Student: The target is the FlgN protein from Peptostreptococcaceae: MNNQEYEDILQTFKRQSELTKELIRTADFKFEAIKNNNTDSLMDLTNKEEQFAREIIQLEKKRDVYIKKLEKEKNKKITHISQVIGELSVDMSVSLALLSEELKYNLEILQEKNNINQDMIAFVLEQIEIANNLIRGDRVPNTYKNTKFNKKIHGNNEQDSYFDIKY

The starting nanobody is: QVQLQESGGGLVQPGGSLRLSCIASGRTFSILFIGWFRQVPGKERTFVSGIMWRTGDTYYVNSVKGRFTISRDRAKNTVYLQMNSLKPEDTAVYYCAAKLIGAEESYWGQGTQVTVSS

Co-folded model of the target and the binder:
Amino acid sequence: MNNQEYEDILQTFKRQSELTKELIRTADFKFEAIKNNNTDSLMDLTNKEEQFAREIIQLEKKRDVYIKKLEKEKNKKITHISQVIGELSVDMSVSLALLSEELKYNLEILQEKNNINQDMIAFVLEQIEIANNLIRGDRVPNTYKNTKFNKKIHGNNEQDSYFDIKY
Amino acid sequence: QVQLQESGGGLVQPGGSLRLSCIASGRTFSILFIGWFRQVPGKERTFVSGIMWRTGDTYYVNSVKGRFTISRDRAKNTVYLQMNSLKPEDTAVYYCAAKLIGAEESYWGQGTQVTVSS
Repeated sequence: MNNQEYEDILQTFKRQSELTKELIRTADFKFEAIKNNNTDSLMDLTNKEEQFAREIIQLEKKRDVYIKKLEKEKNKKITHISQVIGELSVDMSVSLALLSEELKYNLEILQEKNNINQDMIAFVLEQIEIANNLIRGDRVPNTYKNTKFNKKIHGNNEQDSYFDIKY
Repeated sequence: QVQLQESGGGLVQPGGSLRLSCIASGRTFSILFIGWFRQVPGKERTFVSGIMWRTGDTYYVNSVKGRFTISRDRAKNTVYLQMNSLKPEDTAVYYCAAKLIGAEESYWGQGTQVTVSS
């Protein structure tokens, strides 16, 4: 691989970091939509999230092309970013490591905000169930209350965990 | 804002050793990377060694590999550069620099003089 190909890899990380910041902002808007029971706004924000996520997936696919080329040149499997860093000049190694660490930091923030949003959804569902029990005079087990509302907000809970980047 | 203070420079004979320290203060929670750079009068600063703050991964230019060791103490917000087998070409002002999350510019210390002379 030549220096331009390594620079292209750096640019994919830079773009992905920008998109991750957009996802963080979107997660903040989702918190307000959940708090205000604004399901139309929440649906629009979820669609925007999916759009950002699709672009991130394309960046990861682009990097995979370069990684597979490097695997062929070195006749060695590459499973961690440190193996790519080891192939670079000192300047490029530091730059890529910094981009990777910044991205990892932002992904941790994004995951924390998504967890907060999931907790807010559960709180909202719990308030709805309390109101229903007061009207009917019945109690419904807490484990039942999450299924339908969670599906509308997240699709399935597993769909919110679509960024598993090994850095 | 982060402030960096270097110490540990001095005059040493070829083959000798020095240990540089860089203490970070201020808003240190955002530090990604701390590195050492050196500057010979009339030339640009050049990278010597650095450490990724969270992972502990280390970086060295080829001319110092095997002779210099970088380490960090996260509890003290301090980075150390152990310099062994010093050569006259290691003579320079050594600067500590920090890169923070989201910051485009690095933060620099004041520099500490290292002189290797017989």

All structures and outcomes discussed here are computed predictions, unverified by measurement.

With each chain numbered sequentially, does the binder substitution Y59W, in CDR2, make binding tighter or looser?

Tutor: Far looser, the prediction says. Y59 rests against the target's S93 and V94, whereas the tryptophan variant has no reliable bound arrangement. The larger ring may not fit against this helix. The starting design remains the current lead.

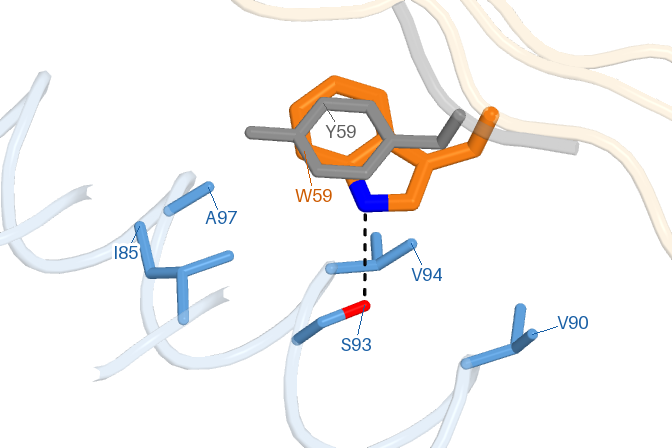
Y59W near target V90, S93, V94 and A97, with the old side chain gray, the new one orange and target residues blue. Each close-up shows one of several predicted models, with close polar atoms joined by dashes; the text goes by what most predictions agree on, which may be fewer bonds.

Student: Does L32I, in CDR1, make this a better binder?

Tutor: No, it is predicted to be worse. Leucine touches the target's L98, E101 and E102, while isoleucine keeps only L98. The binder's I101 gains contact with target E102, apparently without compensating. Branching closer to the backbone probably changes the side chain's reach.

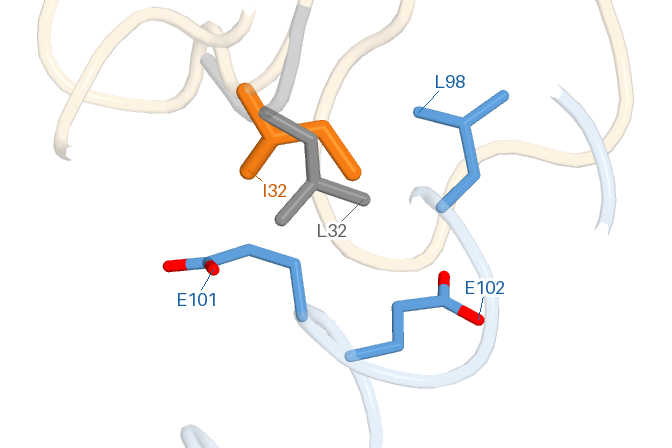
L32I beside target L98, E101 and E102.

Student: Would G102K, in CDR3, change binding?

Tutor: Yes, it is expected to be much weaker. The glycine only grazes target E102, and with lysine the complex cannot be placed confidently. A nearby glutamate might seem to invite a positive charge, but the long side chain may lack room.

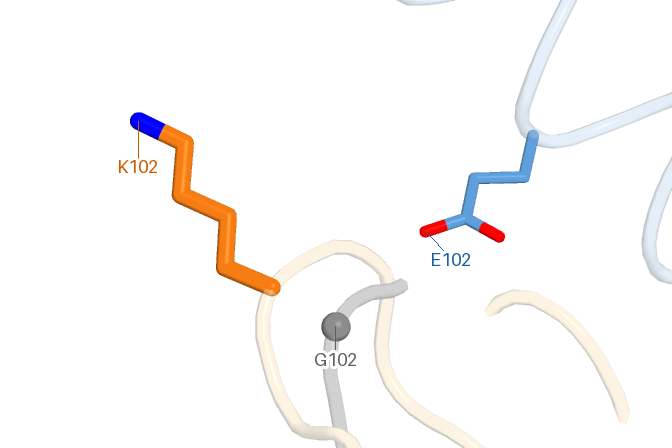
G102K beside target E102.

Student: Does the R54T variant, altered in CDR2, bind more tightly or more loosely than the current lead?

Tutor: Far more loosely, as modelled. R54 forms a salt bridge with target E108. Threonine is short and neutral, so it cannot replace that pairing, which may be why no dependable pose emerges.

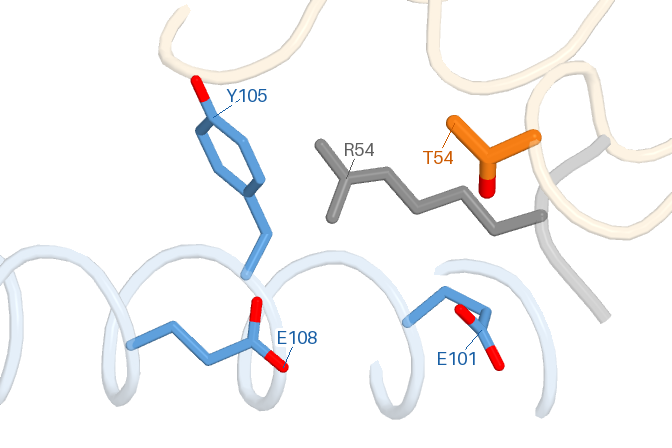
R54T with target E101, Y105 and E108.

Student: Does L32R improve the binder?

Tutor: No, it is predicted to be far worse. Leucine's contacts with target L98, E101 and E102 give way to an uncertain placement. Although arginine could pair with glutamates, this spot seems to need nonpolar packing, perhaps against their carbon stems.

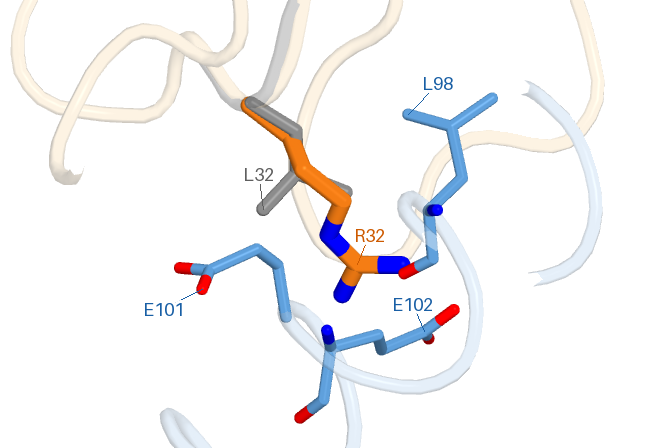
L32R laid onto the earlier design's pose, beside target L98, E101 and E102.

Student: Would F33S, in CDR1, make any difference to binding?

Tutor: Yes, computed binding is much weaker. The phenylalanine lies against target V94 and L98, and the serine variant finds no convincing position. A small polar group presumably leaves that hydrophobic patch poorly covered.

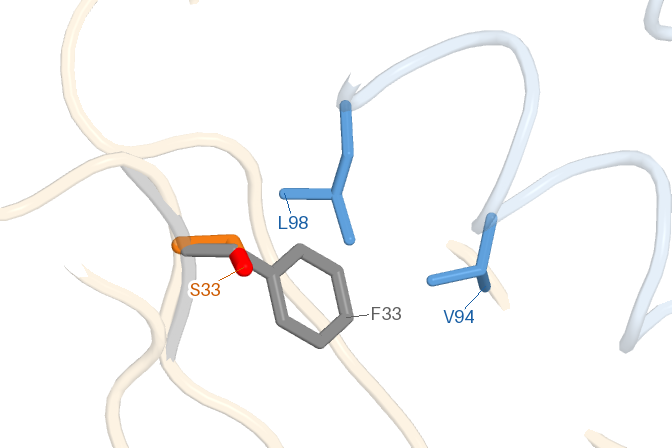
F33S overlaid on the earlier design's pose, with target V94 and L98.

Student: Is binding tighter or looser with F33E?

Tutor: Far looser, by prediction, with no trustworthy pose. Replacing the ring with glutamate would put a charge against target V94 and L98, where it would probably lose water without gaining a partner.

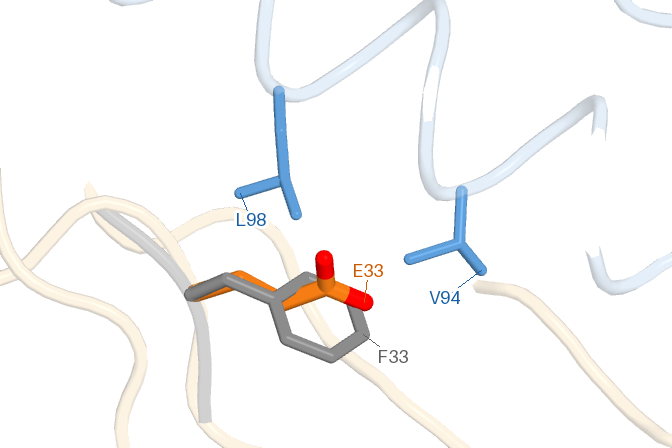
F33E placed on the earlier design's pose, with target V94 and L98.

Student: Does R54I make a better binder?

Tutor: No, a far worse one in the model. Isoleucine cannot form arginine's salt bridge to target E108, and the binder's placement becomes unclear. Both polar threonine and nonpolar isoleucine fare badly, suggesting that charge, reach or both matter.

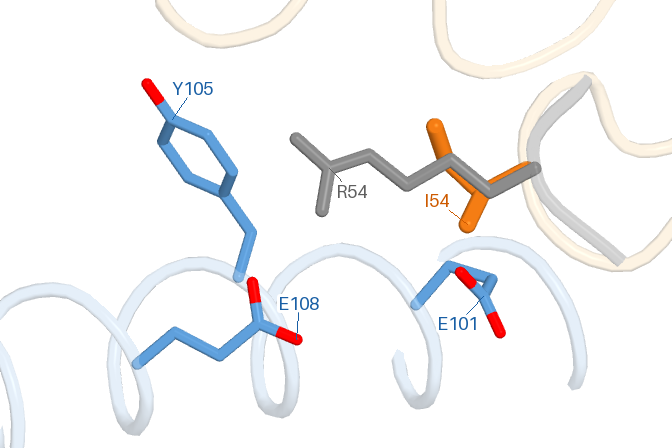
R54I laid onto the earlier design's pose, near target E101, Y105 and E108.

Student: Would L32K bind any differently from the current lead?

Tutor: Yes, it is expected to bind far more weakly. No reliable arrangement replaces leucine's fit against target L98, E101 and E102. As with arginine, a complementary charge seems a poor trade for that packing.

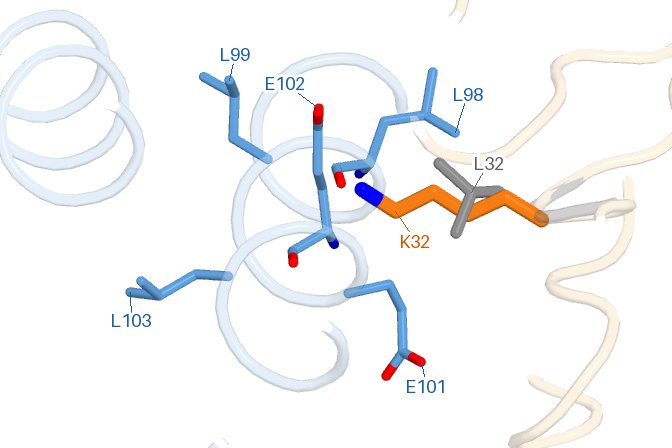
L32K overlaid on the earlier design's pose, among target L98, L99, E101, E102 and L103.

Student: Does L32D tighten or loosen binding?

Tutor: It greatly loosens predicted binding, leaving the pose uncertain. Aspartate offers little nonpolar surface to target L98, and may repel target E101 and E102, which leucine touches.

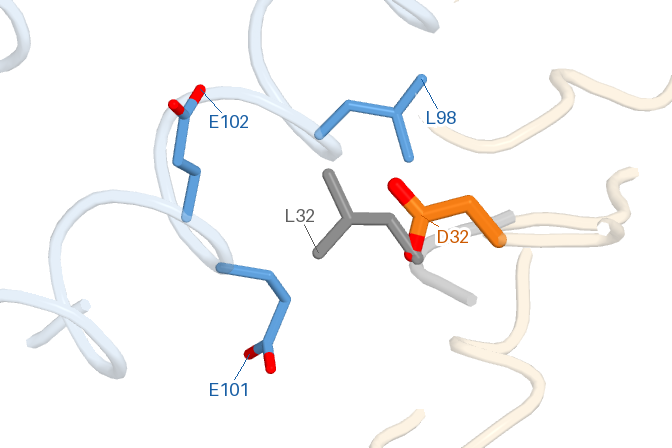
L32D next to target L98, E101 and E102.

Student: Is the binder better with L32Y?

Tutor: No, it is modelled as far worse. Tyrosine has ample surface for packing, yet yields no credible pose. Its broad ring may not fit where leucine meets target L98, E101 and E102.

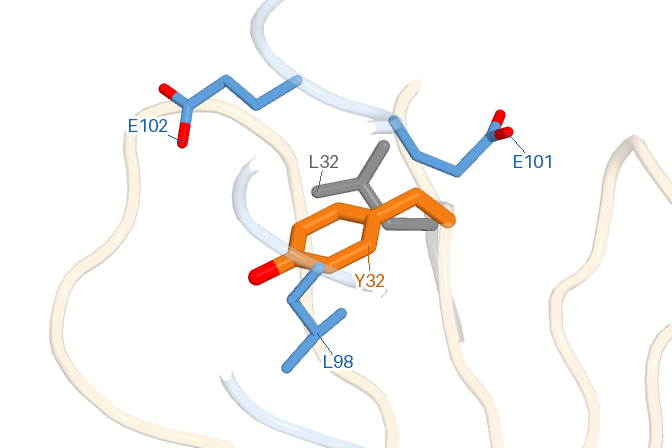
L32Y placed on the earlier design's pose, beside target L98, E101 and E102.

Student: Would M52L, in CDR2, alter binding?

Tutor: Yes, predicted binding is much weaker. Methionine nestles against target A97 and L98, while the leucine variant cannot be positioned reliably. Both residues are hydrophobic, so methionine's flexible, unbranched shape is probably what suits this spot.

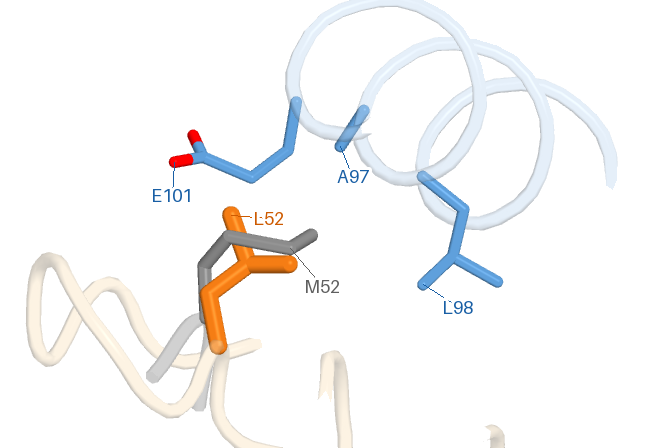
M52L with target A97, L98 and E101.

Student: Does the T55N variant, also altered in CDR2, hold the target more tightly or more loosely?

Tutor: More tightly, according to the prediction. Threonine only brushes target E101, whereas asparagine forms a hydrogen bond with it. An amide is a good donor for a carboxylate, which plausibly explains the gain. T55N is carried forward in the current lead.

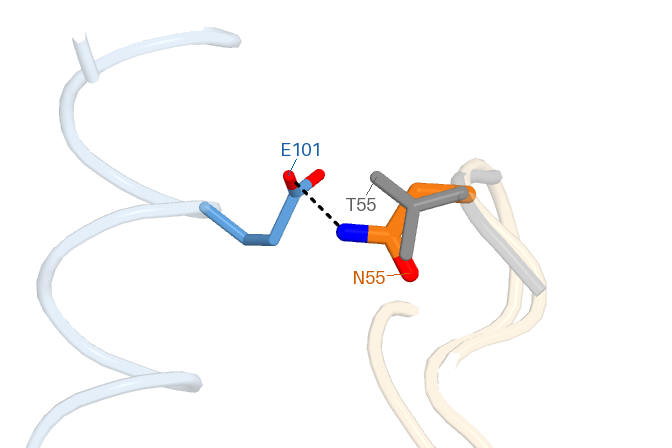
T55N beside target E101.

Student: Does adding L32F improve on that design?

Tutor: No, the computed result of this trial is far worse. Leucine's packing against target L98, E101 and E102 gives way to an unresolved placement. Phenylalanine lacks tyrosine's hydroxyl, so the ring itself is the likely problem for both.

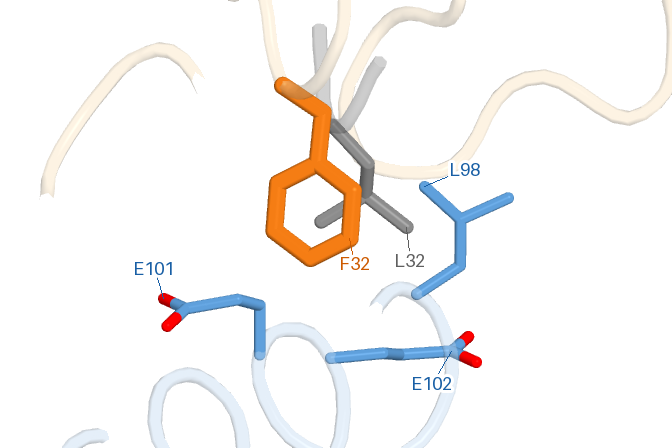
L32F near target L98, E101 and E102.

Student: Would Y59L change how the current lead binds?

Tutor: Yes, it is predicted to bind much more weakly. Tyrosine covers target S93 and V94, but leucine gives no dependable pose. Taken with the tryptophan trial, this suggests a need for tyrosine's particular shape, or possibly its hydroxyl.

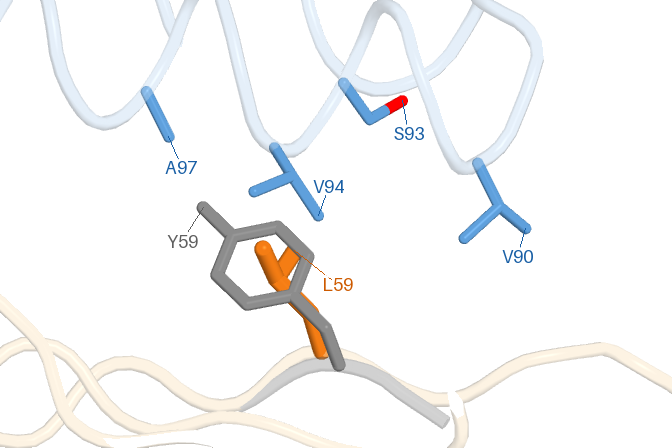
Y59L with target V90, S93, V94 and A97.

Student: Is binding tighter or looser with G102N?

Tutor: Tighter, as modelled. Where glycine scarcely meets target E102, asparagine sits against target K21, makes a backbone hydrogen bond with target E102 and hydrogen bonds to target N106. A compact, neutral amide seems to suit this polar site better than a long, charged lysine.

The bond between binder N55 and target E101 is lost, but the new contacts appear to outweigh it. G102N joins T55N in the current lead.

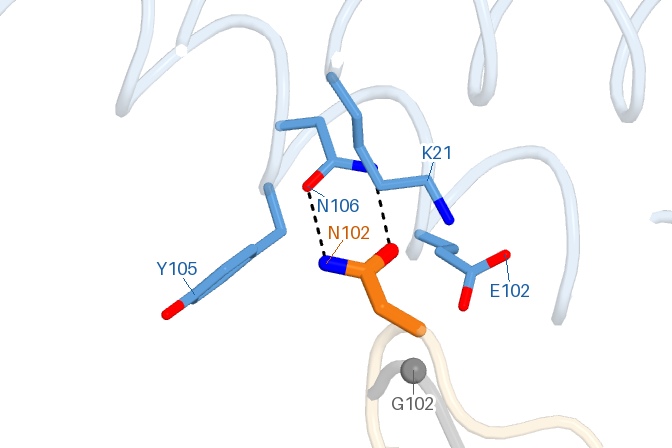
G102N among target K21, E102, Y105 and N106.

Student: Which design is best overall?

Tutor: The one carrying T55N and G102N. It is predicted to bind far better than the starting nanobody, with moderate confidence in its interface.

Its sequence is: QVQLQESGGGLVQPGGSLRLSCIASGRTFSILFIGWFRQVPGKERTFVSGIMWRNGDTYYVNSVKGRFTISRDRAKNTVYLQMNSLKPEDTAVYYCAAKLINAEESYWGQGTQVTVSS

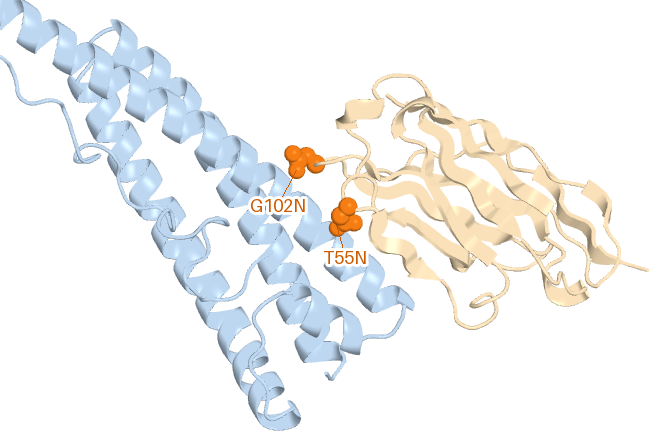
The whole final complex, with the target pale blue, the binder pale orange and the T55N and G102N side chains as orange spheres.

Student: What does this target want from a binder?

Tutor: The predictions favor closely fitted side chains along the target helix from V90 to E108. In the final design, the binder's framework F47 covers target V90 and V94, and its Y59 covers target S93 and V94. Binder L32, F33, M52 and K99 gather around target L98, while binder I101 meets target Y105. No trial varies binder F47, K99 or I101, so their tolerance is unknown.

Polar contacts complete the site. The predictions favor arginine at binder position 54, which now forms salt bridges with target E101 and E108, and asparagine at 102 for hydrogen bonding. Asparagine at 55 helps when introduced, though its contribution is uncertain once its hydrogen bond is gone.

They also favor keeping the binder's leucine at 32, phenylalanine at 33, methionine at 52 and tyrosine at 59. That means avoiding charged or aromatic residues at 32, small polar or acidic ones at 33, short neutral ones at 54 and lysine at 102. Even the conservative substitutions L32I, M52L and Y59W weaken predicted binding, so shape appears to matter alongside chemical class.